The target is a Streptomyces SUKH-4 immunity protein from a toxin-antitoxin system: MTEEWWQRFARERLGGREVPSDLRALGTARQQGGRHPLEEYGITLLEPDAQHPLTDVSHLTEQDRASADIMANCAAFEQMAAYVSVVALDDNSGCIGYWHHPDQSPGSPVPIVMIDSEGSYRTLAGRSFVEACLDEIAHDDDETYRGLAAQLAALGISVPGSSTEDLELLTPDPDPEEVHHRFYTAERSRRGLPA

The starting design is an 83-residue minibinder: MSVRSEYSRERGDVRRFVYRDRVFFRFPDGDTSLVYVGDADLGLEPPDSVEDLPPELEYVRVPAPSPSVPVDVRLDRVLELLA

Predicted starting complex, target first:
């Protein structure tokens, strides 16, 4: 584990924000043992130099690039990338990150959001990345929640209670999907597309 | 704009869309998806598996979805393939 690696991670993934202790613990466990507990469930941390998942357009075909609708949506994701600090992928091509919007109240908890392969945004429960991952993985399976909580405790990560129902629900303000939609609509208008 | 979508964690990765008077059910299948299409007025709910769908529904295999490609664009491509 090197502080240089974490400084790069903070710069490239977190917009220069301090690395939360739970992310440090997961990264250290992966570095020392080749994986961390969430990897069993398909969640992996991004490397500092990974392509930003929301702005990666390498999969688009020539037909896609000729579509003004697709390119307007790509432009909306480019703008959203300034507000979503993506730190992890799941194995269904979803990405997980922190929602940082300038209109959020100072000092409010930072929501964790998941953007799935369909482009849908979901705000996960919890006040930390690890808690949000527990919400996504365990859902209403309390045995899985408790098993993961025990593995995380072995890494020095404490999580609330014994089920996802014990996780705090956050309501992002503004809502990420509404912000994306406003960017998409504005970009469509700029391009002369129908509303 | 005129697409309504539902996500149901209880039914796995099956997604239901209503668009252009049609209902679409997308089943992930590795690097692709199977997309079944029926009339929206049938009122079909997301099934547990493809075997629970009416056998007369048309379907196509398409690439796995991408967030960059808006849902209505993807569904129009499905309709073109079935035409």
């Amino acid at each position: 584990m090197t502080e240089e690696w974490w400084q790069r991670f903070a710069r490239e993934r977190l917009g220069g924000r301090e690395v939360p202790s739970d992310l440090r613990a997961l990264g250290t466990a992966r570095q020392q043992g080749g994986r961390h507990p969430l990897e069993e469930y398909g969640i992996t941390l991004l490397e500092p130099d990974a392509q930003h998942p929301l702005t990666d357009v390498s999969h688009l075909t020539e037909q896609d690039r000729a579509s003004a609708d697709i390119m307007a949506n790509c432009a909306a994701f480019e703008q959203m990338a300034a507000y979503v600090s993506v730190v992890a992928l799941d194995d269904n091509s979803g990405c997980i990150g922190y929602w940082h919007h300038p209109d959020q109240s100072p000092g409010s908890p930072v929501p964790i959001v998941m953007i799935d392969s369909e482009g849908s945004y979901r705000t996960l429960a919890g006040r930390s990345f690890v808690e949000a991952c527990l919400d996504e993985i365990a859902h209403d399976d309390d045995e899985t929640y408790r098993g993961l909580a025990a593995q995380l405790a072995a890494l020095g990560i404490s999580v609330p209670g014994s089920s996802t129902e014990d996780l705090e629900l956050l309501t992002p303000d503004p809502d990420p999907e509404e912000v994306h939609h406003r960017f998409y609509t504005a970009e469509r208008s700029r391009r002369g597309l129908p509303a | 704009m005129s697409v309504r979508s539902e996500y149901s964690r209880e039914r796995g990765d099956v997604r239901r869309f209503v668009y252009r008077d049609r209902v679409f059910f997308r089943f992930p299948d590795g690097d692709t998806s199977l997309v079944y299409v029926g009339d929206a007025d049938l009122g079909l709910e997301p099934p547990d598996s493809v075997e629970d769908l009416p056998p007369e529904l048309e379907y196509v295999r398409v690439p796995a979805p991408s967030p960059s490609v808006p849902v209505d664009v993807r569904l129009d491509r499905v309709l073109e393939l079935l035409a």

The site combines acidic side chains with a partly nonpolar helical patch. Binder R26 and R74 pair with target E118, R15 with target D116, and R9 with target E136. The binder segment from P65 to V73 lies across target D69, I70, N73, F77, S117 and E118. All structures, and all verdicts on binding, come from computation rather than experiment. Each mutant is compared with the parent, the best design so far, and residues belong to the binder unless marked as the target's.

The first mutant is V73→I + R77→K, both in the binder's helix. V73 rests against target D69 and I70, and R77 forms a salt bridge with target D64. The prediction is severely impaired binding, with no reliable placement of the binder. Both mutations are chemically conservative, and the contacts do not explain so large a loss.

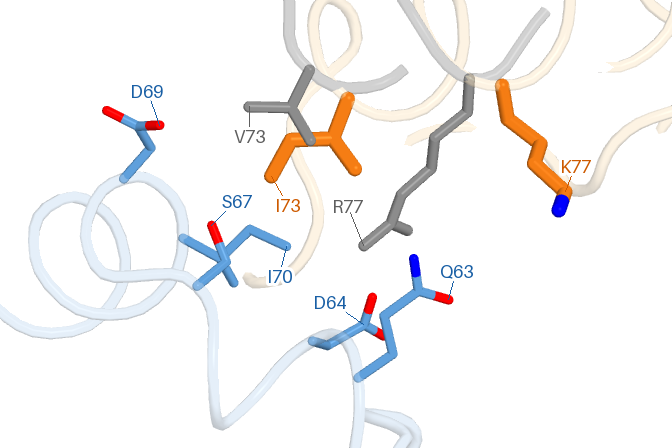
V73→I and R77→K, laid onto the parent's pose near target D64, D69 and I70, with old side chains gray, new ones orange and target residues blue. Dashes in these pictures mark polar contacts in a single prediction; the text counts only contacts that most of the models share.

In M1→V + R9→W + P67→S + V69→D, only M1 starts without a partner. R9 meets target E136 and H139, P67 meets target N73, F77 and S117, and V69 touches target I70. When these mutations enter the parent, predicted binding declines sharply and the pose becomes uncertain. Removing a cation and adding an anion may suit this acidic site poorly, though no single mutation can be blamed.

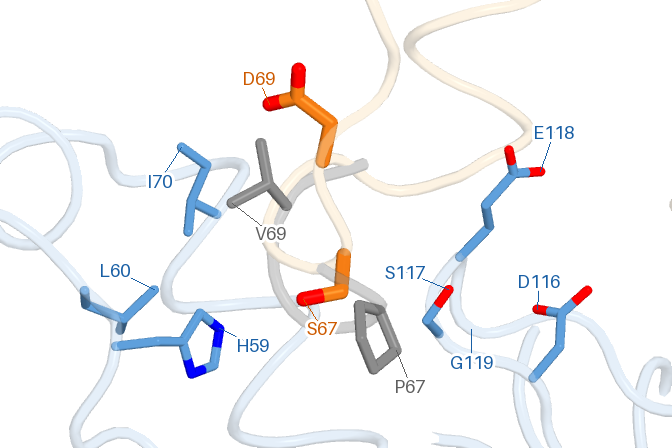
P67→S and V69→D, with target H59, I70, S117 and E118.

Next comes Y7→S + G12→R + P67→R + V69→Q. Y7 grazes target R122, G12 has no lasting contact, and P67 and V69 sit as just described. The calculation flags a possible affinity gain, and this mutant becomes the parent.

The binder shifts on the target. R12 forms salt bridges with target D135 and E136 and a hydrogen bond to the target D135 backbone, despite the nearby positive charge of target R122. R67 keeps the proline's contacts, leans on target E118, and adds hydrogen bonds to the backbone of target S93, D116 and S117. Elsewhere, R9, S68 and D72 gain target D135, H59 and Y184 respectively, while R77 releases target D64. The new arginines, long and rich in hydrogen-bond donors, are plausible contributors, but this mutant does not separate their effects from the rest.

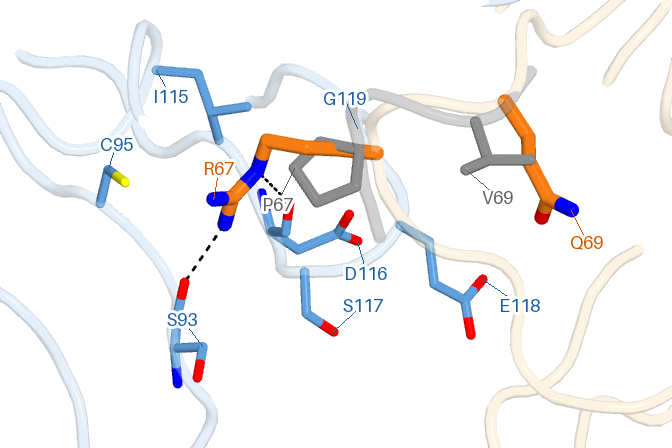
P67→R and V69→Q, with target S93, D116, S117 and E118.

S5→D + R74→L alters two hydrogen-bonding residues: strand residue S5 bonds to target E177, and helix residue R74 to the backbone of target E118. As far as predicted binding goes, the pair is detrimental. Neither replacement holds a contact, and R9 loses its salt bridge to target D135. An aspartate facing target E177 may be repelled where serine could donate a hydrogen bond.

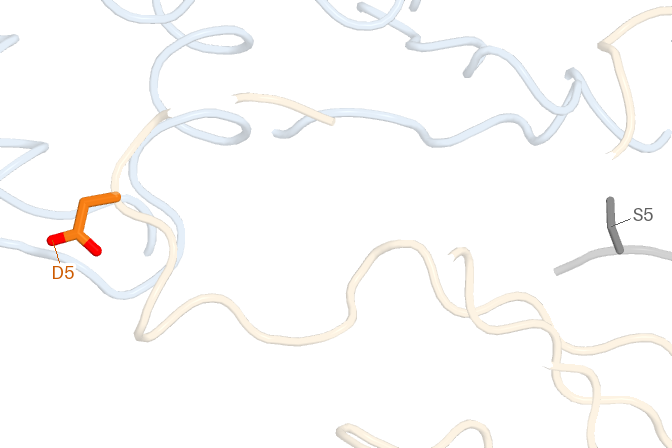
S5→D, with the parent laid onto the new pose and no target residue close enough to be drawn.

R67→W + P70→E changes the loop before the helix, where R67 bonds to the target backbone and P70 nestles among target D69, I70, N73 and Y184. In modelled binding, the mutant is greatly impaired, and it has no dependable pose. Tryptophan probably cannot reproduce arginine's hydrogen bonds, and glutamate would bring negative charge beside target D69.

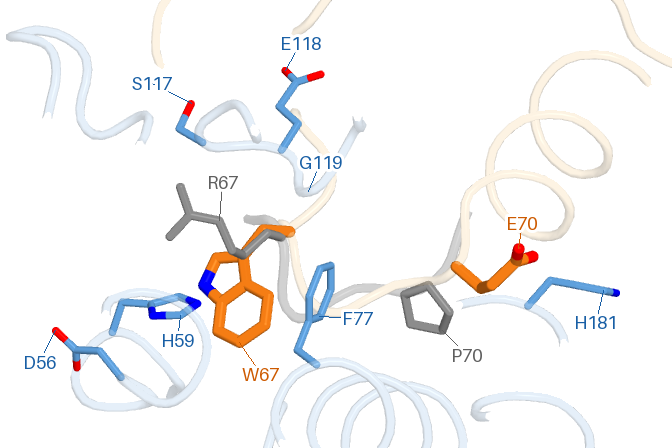
R67→W and P70→E, with target H59, F77, S117 and E118.

R12→G restores the starting glycine, removing the side chain that pairs with target D135 and E136. Carrying it, the binder is expected to attach less firmly. G12 makes no persistent contact. Because this mutation stands alone, it supports a contribution from R12, most likely through charge pairing, and the arginine stays.

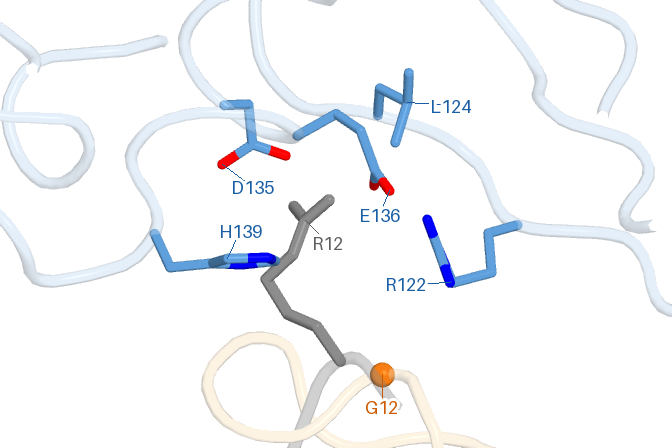
R12→G, with target R122, D135, E136 and H139.

In F17→P + P70→F, strand residue F17 only brushes target S120, while P70 fits against target D69, I70, N73 and Y184. The result points to a large loss of predicted affinity, with no trustworthy complex. Proline lacks the amide hydrogen used in strand pairing and may disturb the sheet, while phenylalanine may be too large at position 70.

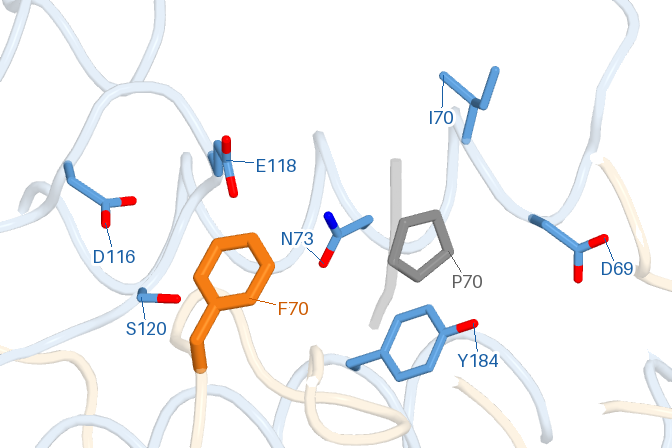
P70→F, laid onto the parent's pose near target D69, I70, N73 and Y184.

A64→S adds a hydroxyl to a loop residue with no regular target partner. For computed binding, the mutation is detrimental. S64 makes glancing contact with target E118, and the packing of R67 moves from target E118 to G119. These small changes offer no clear explanation.

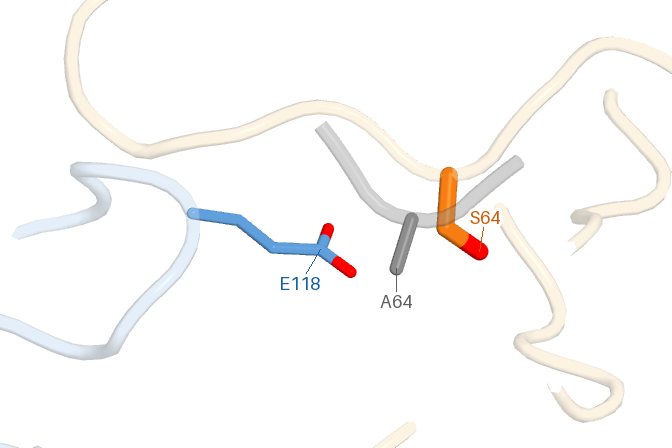
A64→S, with target E118.

R9→D + R12→L replaces both loop arginines that pair with target D135, the latter also reaching target E136. This mutant is heavily impaired in predicted binding and cannot be placed with confidence. The likely cause is lost charge complementarity, since leucine cannot form a salt bridge and aspartate would face an acidic patch.

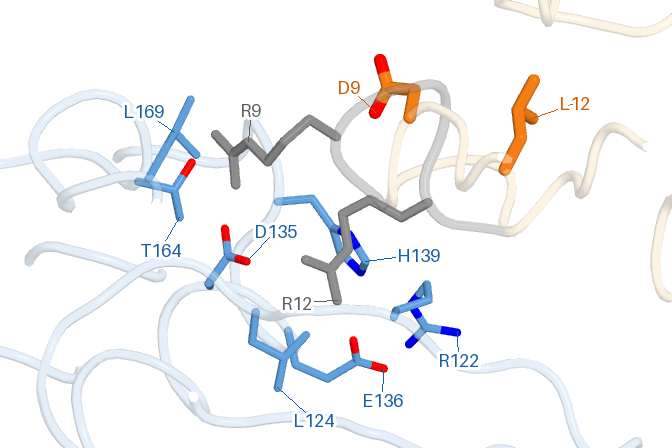
R9→D and R12→L, laid onto the parent's pose near target D135, E136, H139 and L169.

S8→A + R26→F + P70→I + D72→E spans the interface. S8 skims target R122 and T123, R26 pairs with target E118, P70 sits on the helical patch, and D72 hydrogen-bonds to target Y184. With these mutations, the binder is expected to hold far less firmly, and no convincing pose emerges. Loss of the R26 salt bridge and a poorer fit around target Y184 are both candidate causes.

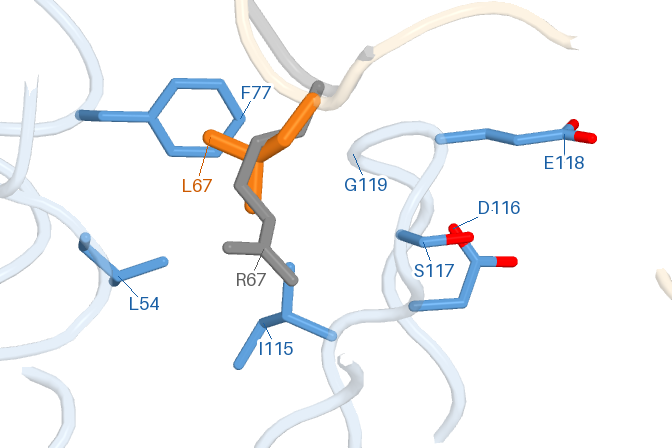
R67→L, with target F77, D116, S117 and E118.



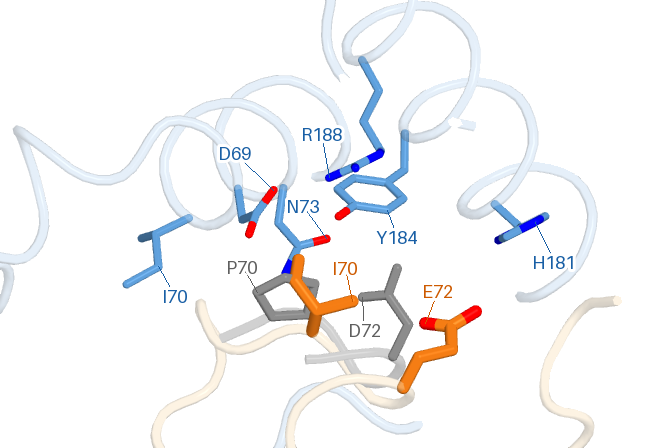
P70→I and D72→E, with target D69, I70, N73 and Y184.

R67→L, tried on the same parent just before that four-mutation design, isolates the arginine that lies against target F77, S117 and E118 and bonds to the backbone of target S93 and D116. The prediction is much weaker binding, again without a reliable pose. Leucine offers nonpolar bulk but no side-chain hydrogen bonds, suggesting that arginine's reach and polar tip matter here.

In S8→N + P28→R, both old residues touch the target only lightly, S8 at target R122 and T123 and strand residue P28 at target E118. When the pair is introduced, predicted binding improves, and the mutant becomes the parent. N8 has no stable contact, whereas R28 lies against target D116 and E118 and hydrogen-bonds to target S117. A cation beside this acidic loop is a plausible benefit, although neither mutation is tested alone.

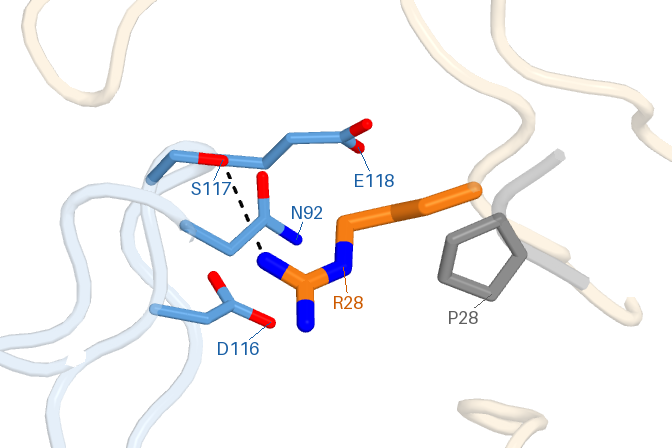
P28→R, with target N92, D116, S117 and E118.

S7→K + R9→I + R15→K + P65→K follows. S7 touches target R122, R9 meets target D135 and L169, and P65 rests on target E118. R15 lies over target S120, bonds to the target Y121 backbone and pairs with target E177. The calculation signals a large possible affinity loss. K7 and I9 make no lasting contact, and K65 bonds through its backbone to target E118. K15 keeps target S120 and Y121 but not E177, and the unchanged R12 lets go of target D135. Net positive charge rises while salt bridges disappear, which suggests that placement of charge matters more than its total.

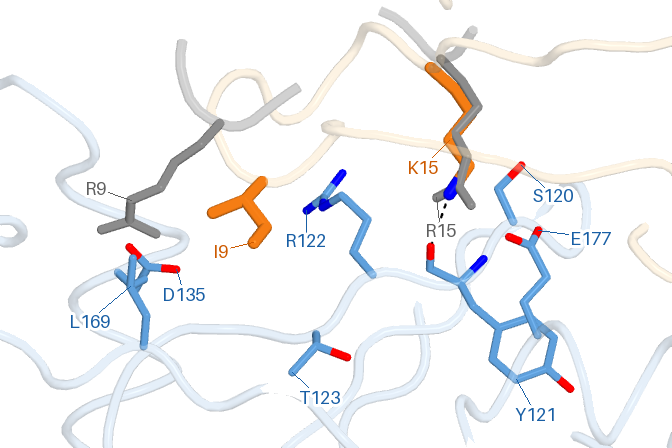
R9→I and R15→K, with target S120, Y121, D135, L169 and E177.

R9→K + R12→H substitutes the arginines that share target D135, with R9 also touching target L169 and R12 bonding to target H139. For predicted binding, the combination is detrimental. K9 retains the salt bridge but not the packing, H12 touches only target R122, and R15 loses target S120 and Y121. Histidine, shorter and mostly uncharged, is probably a poor substitute here, though lysine may share the cost.

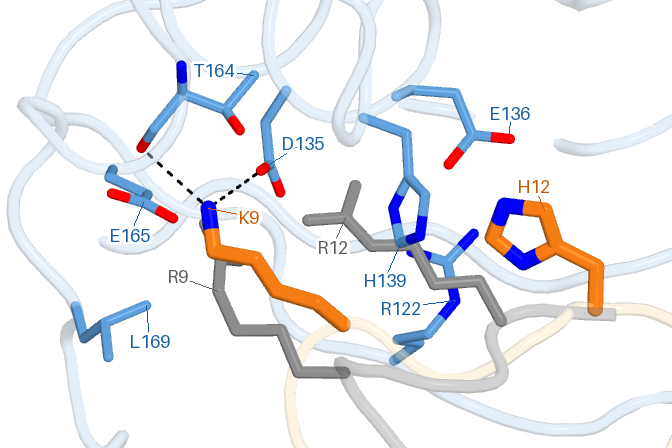
R9→K and R12→H, with target R122, D135, H139 and L169.

S7→Y returns the starting tyrosine to a loop position that touches target R122. Modelled binding is improved, and this mutant becomes the parent. Y7 also lies against target R122, and R12 no longer sits close to that like charge. M1 gains a backbone hydrogen bond with target A195, and R28 trades packing against target D116 for a salt bridge with target E118. An aromatic ring offers arginine a broader surface than serine does, which may explain the gain along with these adjustments.

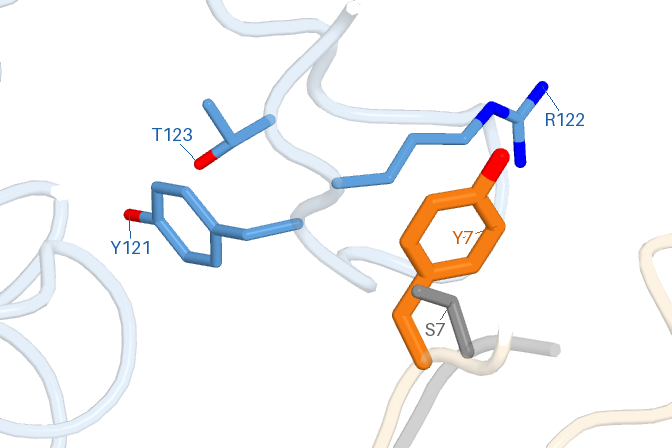
S7→Y, with target Y121, R122 and T123.

R15→Y replaces the strand arginine that contacts target S120, Y121 and E177. Carrying it, the binder is predicted to attach less firmly. Y15 still covers target S120 and now hydrogen-bonds to target R122, but the salt bridge and backbone bond are gone, as is the bond from M1 to target A195. Packing and a hydroxyl apparently cannot replace the guanidinium group.

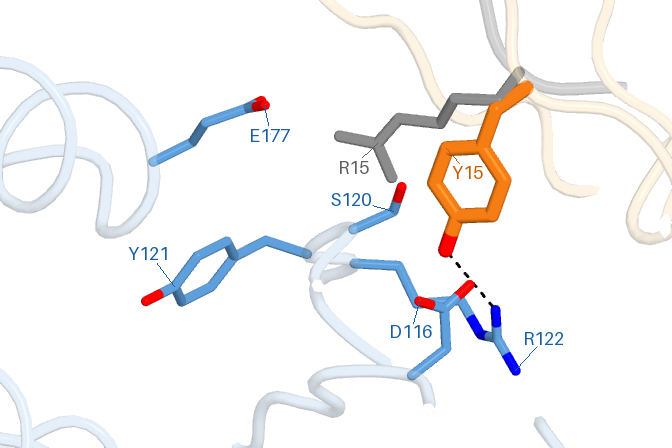
R15→Y, with target S120, Y121, R122 and E177.

R74→E reverses the charge of the helix residue that bonds to the target E118 backbone. The prediction is essentially unaltered binding, and the parent is kept. E74 has no steady partner, while R26 gains a hydrogen bond to target S120. The R74 contact thus seems dispensable, hinting that S5→D was the costlier half of S5→D + R74→L, although both the parent and the substitution differ.

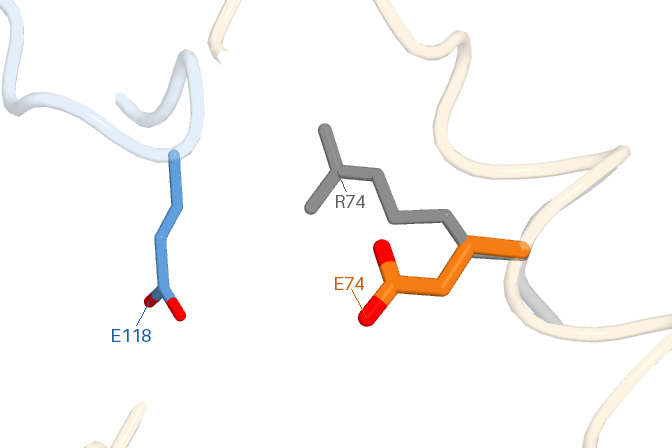
R74→E, with target E118.

The best design carries S8→N + G12→R + P28→R + P67→R + V69→Q, has a confidently modelled interface, and is predicted to bind far better than the start: MSVRSEYNRERRDVRRFVYRDRVFFRFRDGDTSLVYVGDADLGLEPPDSVEDLPPELEYVRVPAPSRSQPVDVRLDRVLELLA

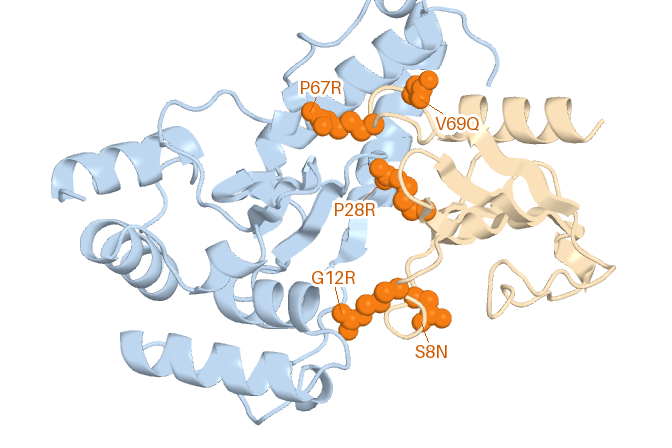
The whole final complex, with the target pale blue, the binder pale orange and side chains that differ from the start as orange spheres.

The predictions favor a binder that places arginines at particular acidic and backbone sites. Single mutations support R12 at target D135 and H139, R15 at target Y121 and E177, and R67 at target F77, S117 and E118, along with an aromatic Y7 against target R122. Evidence from combined mutations also favors R9 near target D135, and R26 and R28 around target E118. On the same less direct evidence, it favors a compact P70 on the helical patch and hydrogen bonds from S5 to target E177 and from D72 to target Y184.

Position 74 tolerates a charge reversal. The predictions disfavor acidic residues facing the target's carboxylates, hydrophobic or shorter replacements for the central arginines, larger side chains at position 70, and serine at position 64.